Mutating a minibinder against holo-[acyl-carrier-protein] synthase

The starting design is a 63-residue minibinder that lies against holo-[acyl-carrier-protein] synthase from Eggerthellaceae, using mainly its second and third helices. No binding was measured for this document: every structure and outcome is a prediction.

Target sequence: MIKGIGVDLASISETKDAIDGDPVFERYAFTQRERSYARSRGKAEEHFAVMLALKEAVTKALAPAAGKDVFDTKDIEVLHTAAGAPFVADTPSFSAFLAAHGIESVHVSATHEGEYACGIAVAEGPADNL

Starting design: RDYTKEEIRKFYEENKDDLPPQAKEFIEDFLSTGAKSISSKRGKQYNLLIRRIIKTVRRRQAV

The predicted pose of the binder on its target:
């Protein structure tokens, strides 16, 4: 059963402004694995914008089940398959959060074009007993 | 939208108990700077994430 859907747009130019200079934004928003991935490739601002859009989309997809429960943006870790497809890492903290709120899995996809990155997320879980 | 430092301080004081730890620490870091707003040169490294934190909190409060 779909428990929630999220979509988000992230500005690539605003992301560039956030990652230029002192890496305050990067340290708070991204894990070392995410930063290494984005920085090892050309156009780091596009990769960070995609990851940010995905993290926000996941947050929105989880909100119907999670209510007012909160977690940090960094706790939603975006990794990539060998083929380059994004997925959310099944870290202990994220898996515990999903289990606490009746979510079995989160599926993500993203793209970018021009100024924006777009992320979508779908949260799935058991059907309601009615 | 641009937020002044005093607007961010008010948001922080009203919501700090509901913020996740790293989001709370990030806003505290901004408040410790000399920046006048999140659109200033010093503040713009905080702009994107602070705006998204505020948006998330307000969305949860609208439920």
């Amino acid at each position: 059963m779909i428990k929630g859907i999220g979509v988000d747009l992230a500005s690539i130019s605003e992301t560039k402004d956030a990652i230029d200079g002192d890496p305050v934004f990067e340290r708070y928003a991204f894990t070392q694995r995410e930063r290494s991935y984005a920085r090892s490739r050309g156009k780091a601002e596009e990769h960070f914008a995609v990851m940010l859009a995905l993290k926000e989309a996941v947050t929105k997809a989880l909100a119907p089940a999670a209510g007012k429960d909160v977690f940090d943006t960094k706790d939603i870790e975006v990794l990539h398959t060998a083929a380059g497809a994004p997925f959310v890492a099944d870290t202990p903290s994220f898996s515990a959060f999903l289990a606490a709120h009746g979510i079995e899995s989160v599926h993500v996809s993203a793209t970018h074009e021009g100024e924006y990155a777009c992320g979508i997320a779908v949260a799935e879980g058991p059907a309601d007993n009615l | 939208r641009d937020y002044t430092k005093e607007e961010i301080r008010k948001f922080y004081e009203e919501n700090k108990d509901d913020l996740p730890p790293q989001a709370k620490e990030f806003i505290e870091d901004f408040l410790s700077t000399g920046a006048k707003s999140i659109s200033s040169k010093r503040g713009k490294q905080y702009n994107l994430l602070i705006r998204r934190i505020i948006k998330t909190v307000r969305r949860r409060q609208a439920v």

The binder's Pro20, Gln22 and Ala23 meet the target loop carrying Val70, Phe71 and Asp72. Binder Phe26, Tyr46, Leu48 and Leu49 cover a largely hydrophobic patch that includes target Val24, Phe25, Tyr28 and Leu52. Along helix 3, binder Lys44, Arg51 and Arg52 form salt bridges with target Asp17, Glu14 and Asp8, respectively, and binder Arg60 reaches the backbone of target Asp69.

Each mutant is made from, and compared with, the best design so far, called the incumbent. All mutations are in the binder.

1. Changing tyrosine 46 to phenylalanine is strongly disfavored by the calculation. Tyr46, in helix 3, rests against target Val24, and the mutant has no reliably predicted binding position. Only a hydroxyl is removed, and the contact with valine does not explain why that should matter so much.

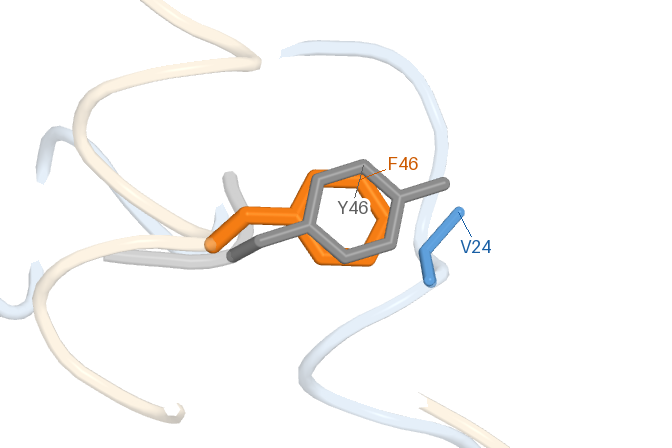
Tyrosine 46 to phenylalanine near target Val24, with the mutant laid onto the incumbent's pose; in the close-ups, old side chains are gray, new ones orange and target residues blue. Only one of the repeated predictions is pictured each time, with dashes for its possible hydrogen bonds; the text follows the consensus of the predictions, so the two can differ.

2. Phenylalanine 26 to tyrosine is disfavored. From helix 2, Phe26 nestles against target Val24, Phe25 and Tyr28, whereas the mutant cannot be placed with any certainty. The added hydroxyl may crowd this patch or be buried without a hydrogen-bond partner.

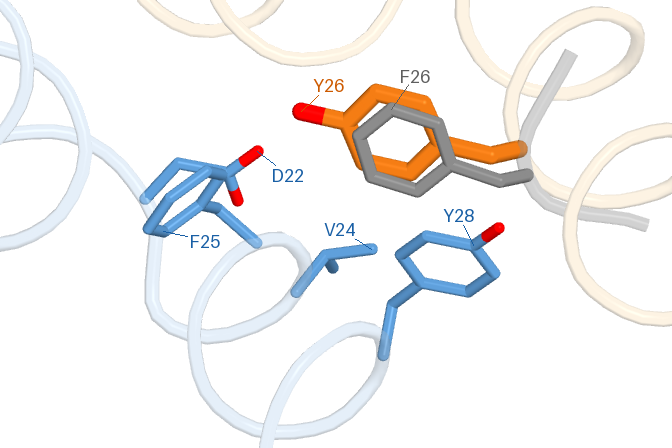
Phenylalanine 26 to tyrosine, with target Val24, Phe25 and Tyr28.

3. With threonine 56 changed to aspartate, the calculation disfavors the mutant. This helix 3 threonine only grazes target Glu56 and Thr59, yet replacing it leaves the docking uncertain. A plausible cause is the new negative charge close to the target's glutamate.

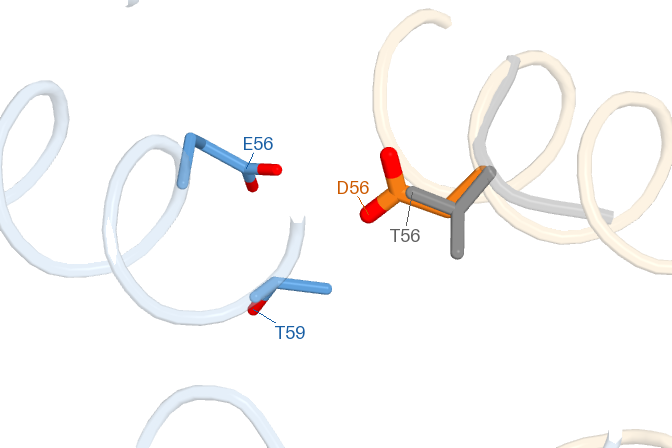
Threonine 56 to aspartate, laid onto the incumbent's pose, with target Glu56 and Thr59.

4. Glutamine 45 to leucine is disfavored by the calculation. In helix 3, Gln45 hydrogen-bonds to the backbone of target Asp20 and Asp22 and leans on the latter. A leucine side chain cannot make such bonds, and no dependable complex emerges. Its greasy bulk may suit this acidic stretch poorly.

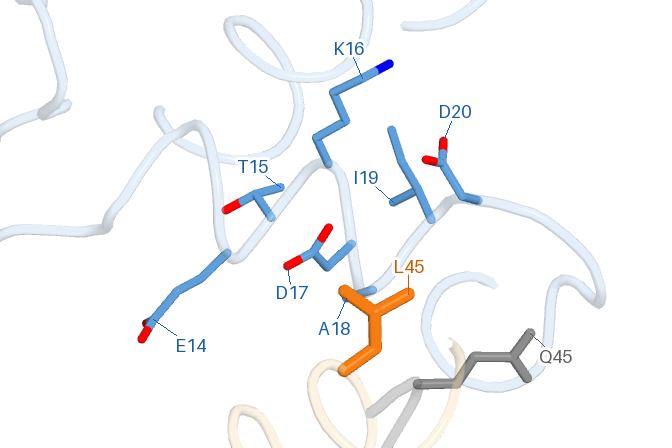
Glutamine 45 to leucine, laid onto the incumbent's pose, with target Asp17, Ala18 and Asp20.

5. Mutating glutamine 22 to lysine makes little difference to the calculation, and the incumbent stays. This helix 2 position keeps its backbone hydrogen bond and its contact with target Asp72, but lets go of target Lys74, while binder Arg60 loses touch with target Val70. The lysine forms no salt bridge, a reminder that opposite charges can be neighbors without pairing.

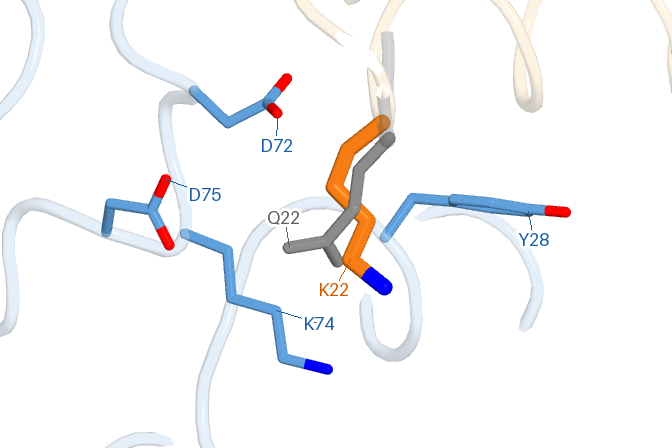
Glutamine 22 to lysine, with target Asp72, Lys74 and Asp75.

6. Arginine 52 to lysine is favored by the calculation, and this mutant becomes the incumbent. In the middle of helix 3, Arg52 makes a salt bridge with target Asp8, hydrogen-bonds to the backbone of target Leu9 and touches target Leu52. The lysine shows neither polar link in this model and lies along target Leu52 and Glu56. The contacts do not readily explain the gain, though a slimmer side chain that keeps the positive charge may fit this acidic site more easily.

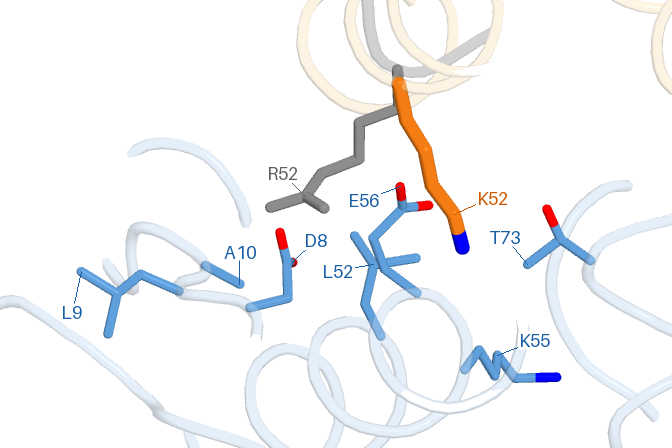
Arginine 52 to lysine, with target Asp8, Leu9, Leu52 and Glu56.

7. Shortening glutamine 45 to asparagine is disfavored. The amide survives but sits one carbon closer to the helix, and the binder's placement becomes doubtful. It may no longer reach the backbone of target Asp20 and Asp22. With leucine also disfavored, neither similar bulk nor similar polarity seems enough to replace this glutamine.

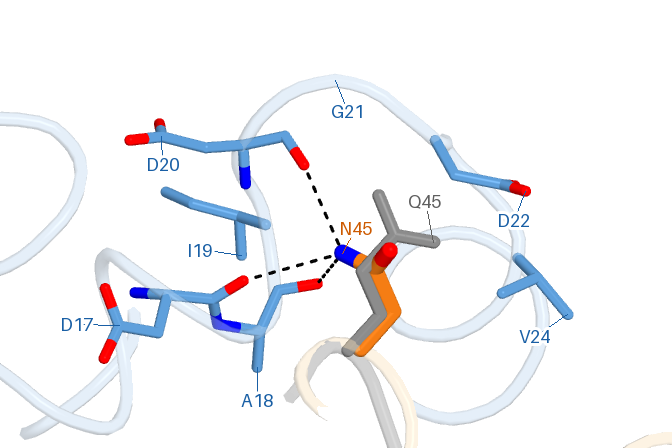
Glutamine 45 to asparagine, with target Asp20, Asp22 and Val24.

8. Next comes phenylalanine 26 to leucine, which the calculation disfavors. Leucine is still hydrophobic, but it lacks the broad ring that spans target Val24, Phe25 and Tyr28, and the model finds no convincing arrangement. Taken with the tyrosine mutant, this suggests that the patch prefers a flat, wholly nonpolar ring.

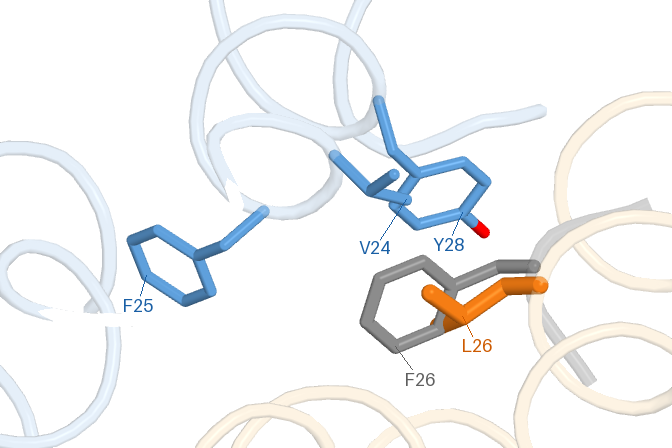
Phenylalanine 26 to leucine, with target Val24, Phe25 and Tyr28.

9. Lysine 44 to histidine, together with lysine 52 to serine, is strongly disfavored. In the incumbent, Lys44 touches target Asp17 and Lys52 lies against target Leu52 and Glu56. The mutant, which has no trustworthy docking, gives up length and positive charge at both helix 3 sites. That could hurt on an acidic surface, but the two effects cannot be separated.

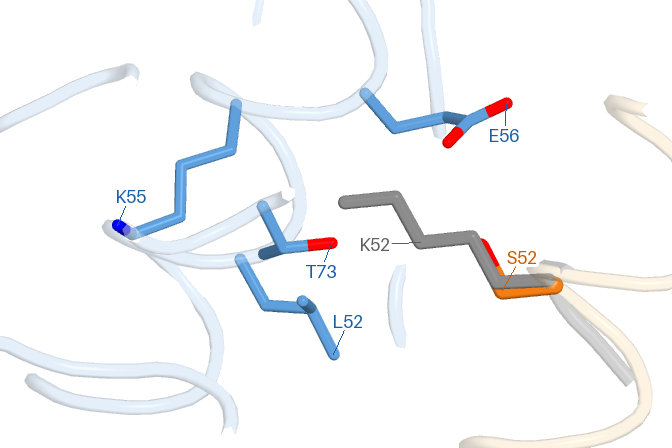
Lysine 52 to serine, laid onto the incumbent's pose, with target Leu52, Lys55 and Glu56.

10. Pairing lysine 52 to methionine with arginine 59 to lysine gives a mutant that the calculation strongly disfavors. Methionine keeps a long, flexible chain but brings no charge to the area around target Glu56. Late in helix 3, Arg59 lies against the like-charged target Lys60, and lysine there is still positive. The complex is too uncertain to read. The lost charge at binder position 52 is a reasonable suspect, although neither mutation is tested alone.

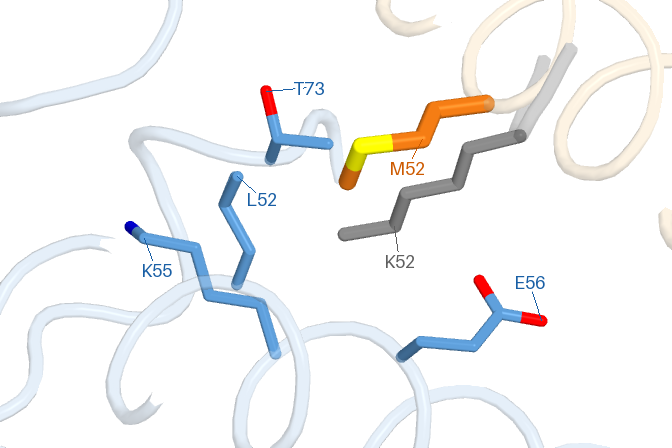
Lysine 52 to methionine, with target Leu52, Lys55 and Glu56.

11. Glutamine 22 to asparagine is strongly favored by the calculation and is carried forward, alongside Lys52, in the new incumbent. Asn22 keeps the backbone hydrogen bond to target Asp72 and the contacts with target Asp72 and Lys74, and adds a side-chain hydrogen bond to that aspartate. The shorter amide seems to have just the right reach.

The wider interface shifts too. Binder Asp29 now meets target Tyr28, binder Gln45 meets target Ala18, and binder Thr56 meets target Val70, while the like-charge encounter between binder Arg59 and target Lys60 disappears. Against that, binder Pro20 leaves target Phe71, and binder Ala23 loses its backbone bond to target Asp72. In this model, binder Lys52 also makes the links to target Asp8 and Leu9 that arginine once did.

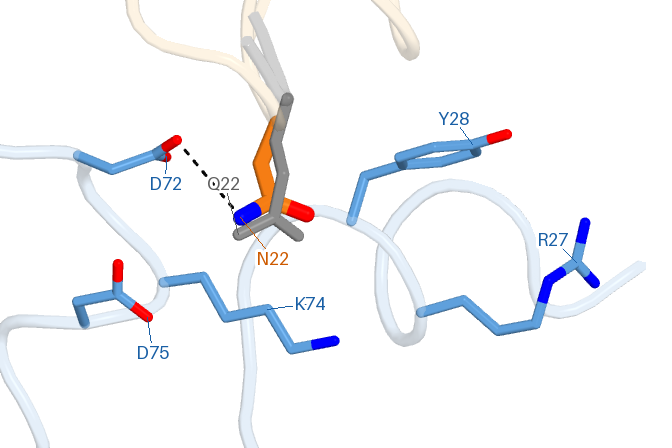
Glutamine 22 to asparagine, with target Tyr28, Asp72 and Lys74.

12. The combination of leucine 48 to isoleucine and lysine 52 to arginine is disfavored. In helix 3, Ile48 keeps the contact with target Leu52 but trades target Thr15 for Glu14 and Phe25. Arg52 preserves the lysine's polar links and adds contact with target Glu56. Elsewhere, binder Ala23 regains its backbone bond, but the Arg59 repulsion returns, and binder Asn22, Asp29 and Gln45 lose target Lys74, Tyr28 and Ala18, respectively. Much of the previous rearrangement is thus undone, though either mutation could be responsible.

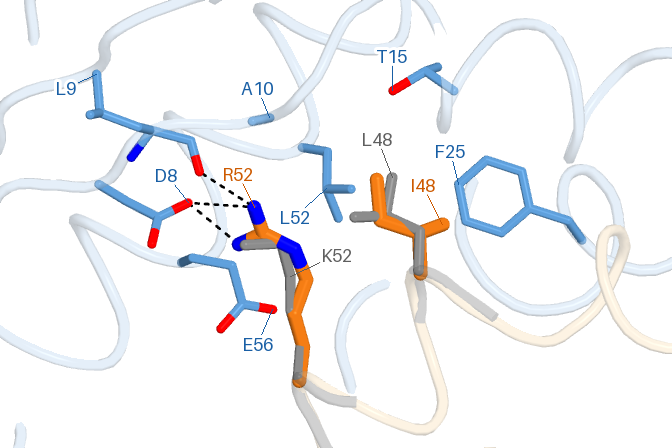
Leucine 48 to isoleucine and lysine 52 to arginine, with target Asp8, Thr15, Phe25 and Leu52.

13. Glutamine 45 to leucine, now in the Asn22 background, is strongly disfavored by the calculation. Here Gln45 rests against target Ala18, Asp22 and Val24 without its earlier hydrogen bonds, so a hydrophobic replacement might look reasonable. Once more, however, the binder has no credible placement. Lost hydrogen bonds cannot be the whole story, and leucine's branched shape may simply fit badly.

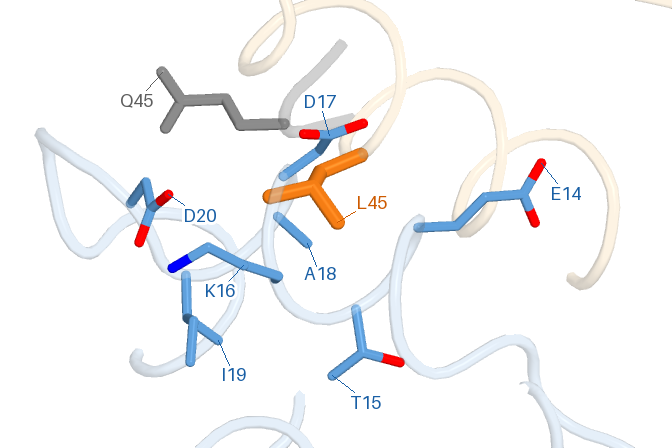
Glutamine 45 to leucine, laid onto the incumbent's pose, with target Asp17, Ala18 and Asp20.

14. When arginine 51 to histidine is combined with lysine 52 to phenylalanine, the calculation strongly disfavors the result. These helix 3 neighbors form salt bridges with target Glu14 and Asp8, respectively. Histidine is shorter and mostly neutral, and phenylalanine is bulky and uncharged, so probably neither bridge can survive. The docking becomes unreliable, and each mutation's share is unknown.

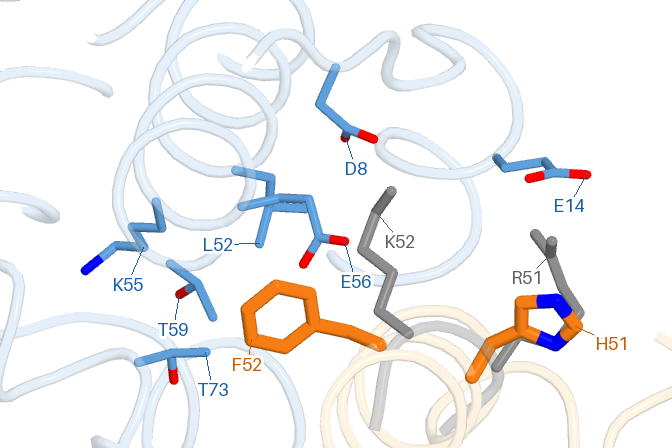
Arginine 51 to histidine and lysine 52 to phenylalanine, with target Asp8, Glu14, Leu52 and Glu56.

15. Glutamate 25 to glycine, together with glutamine 45 to proline, is favored, and both mutations join the incumbent. In helix 2, Glu25 lies against target Tyr28, which the glycine only brushes. Pro45 likewise replaces the glutamine's closer contacts with light ones, to target Asp17, Ala18, Val24 and Phe25. Meanwhile, binder Asp29 gains contact with target Val24, and binder Arg59 with target Lys60. Trimming the side chains may let the surfaces settle together, and proline is often tolerated near the start of a helix, but neither mutation can be credited alone.

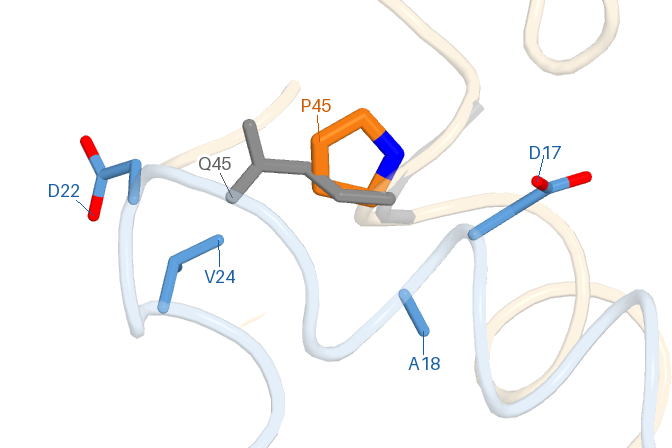
Glutamine 45 to proline, with target Asp17, Ala18, Asp22 and Val24.

16. Switching lysine 52 to glutamate is strongly disfavored by the calculation. The salt bridge to target Asp8, the bond to the backbone of target Leu9 and the contacts with target Leu52 and Glu56 all vanish, leaving a negative charge near target Asp8 and Glu56. Binder Asn22 and Asp29 lose contacts as well, with small gains at binder Ala23 and Leu48. Because this mutation comes alone, it is the clearest evidence that the site prefers positive charge.

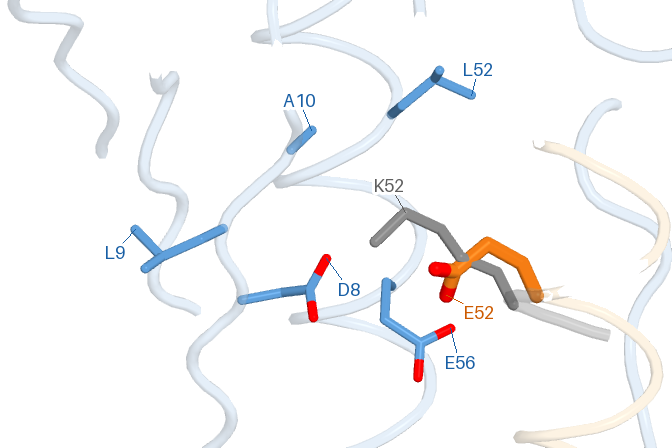
Lysine 52 to glutamate, with target Asp8, Leu9, Leu52 and Glu56.

17. Aspartate 29 to glutamate is neither favored nor disfavored to any real degree, so the incumbent keeps its aspartate. The longer helix 2 side chain still touches target Val24 and Tyr28 and adds a hydrogen bond to the tyrosine. That bond may be offset by the cost of ordering a more flexible chain.

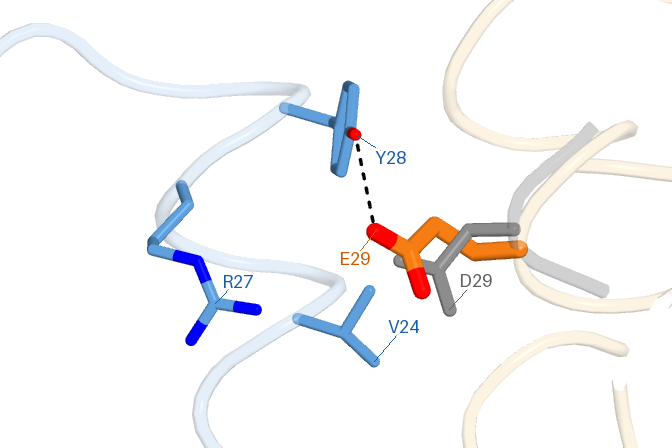
Aspartate 29 to glutamate, with target Val24, Arg27 and Tyr28.

18. For leucine 48 to threonine, the calculation disfavors the mutant. Leu48 fills the space among target Glu14, Thr15 and Leu52, while the smaller threonine keeps only a new hydrogen bond to that glutamate. The polar link apparently does not repay the lost packing.

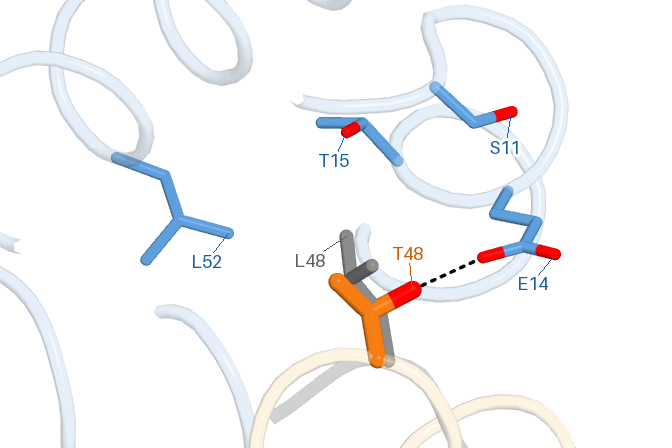
Leucine 48 to threonine, with target Glu14, Thr15 and Leu52.

19. Enlarging alanine 23 to leucine is strongly disfavored. In helix 2, Ala23 just skims target Asp72, whereas leucine presses against it. Binder Asn22 gains a bond to the backbone of target Tyr28 and binder Pro45 reaches target Asp22, but binder Asn22 and Asp29 lose target Lys74 and Val24, respectively. Hydrophobic bulk beside a carboxylate may be costly in itself and may also nudge the helix out of position.

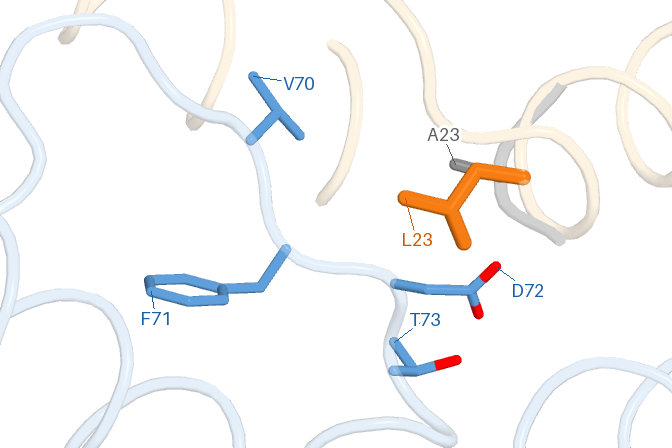
Alanine 23 to leucine, with target Val70, Phe71 and Asp72.

The best design overall is mutant 15, which carries glutamine 22 to asparagine, glutamate 25 to glycine, glutamine 45 to proline and arginine 52 to lysine. The calculation strongly favors it over the starting design and predicts its interface with confidence.

Final design: RDYTKEEIRKFYEENKDDLPPNAKGFIEDFLSTGAKSISSKRGKPYNLLIRKIIKTVRRRQAV

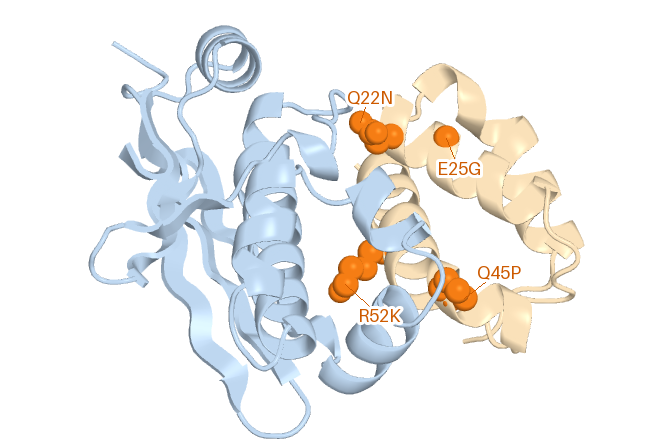
The whole final complex, with the target in pale blue, the binder in pale orange and the side chains that differ from the start as orange spheres.

The predictions favor a binder that serves three parts of this target. At the loop around target Asp72, they favor a short amide at binder position 22 and a small side chain at 23, with binder Pro20, Thr56 and Arg60 resting on target Val70. On the hydrophobic patch, they favor phenylalanine at binder position 26, tyrosine at 46 and leucine at 48, with binder Leu49 covering target Phe25. Binder position 29 accepts either acidic residue, and glycine at 25 with proline at 45 is favored as a pair. Facing target Asp8 and Glu56, they favor a positive side chain at binder position 52, preferably lysine. Binder Arg51 beside it pairs with target Glu14, although it is never mutated alone.

The predictions argue against negative charge at binder positions 52 and 56, leucine at 23 or 45, asparagine at 45, and a small polar residue at 48. Even conservative swaps are disfavored at the aromatic positions 26 and 46, and an extra hydrogen bond is not expected to help if it costs a close fit.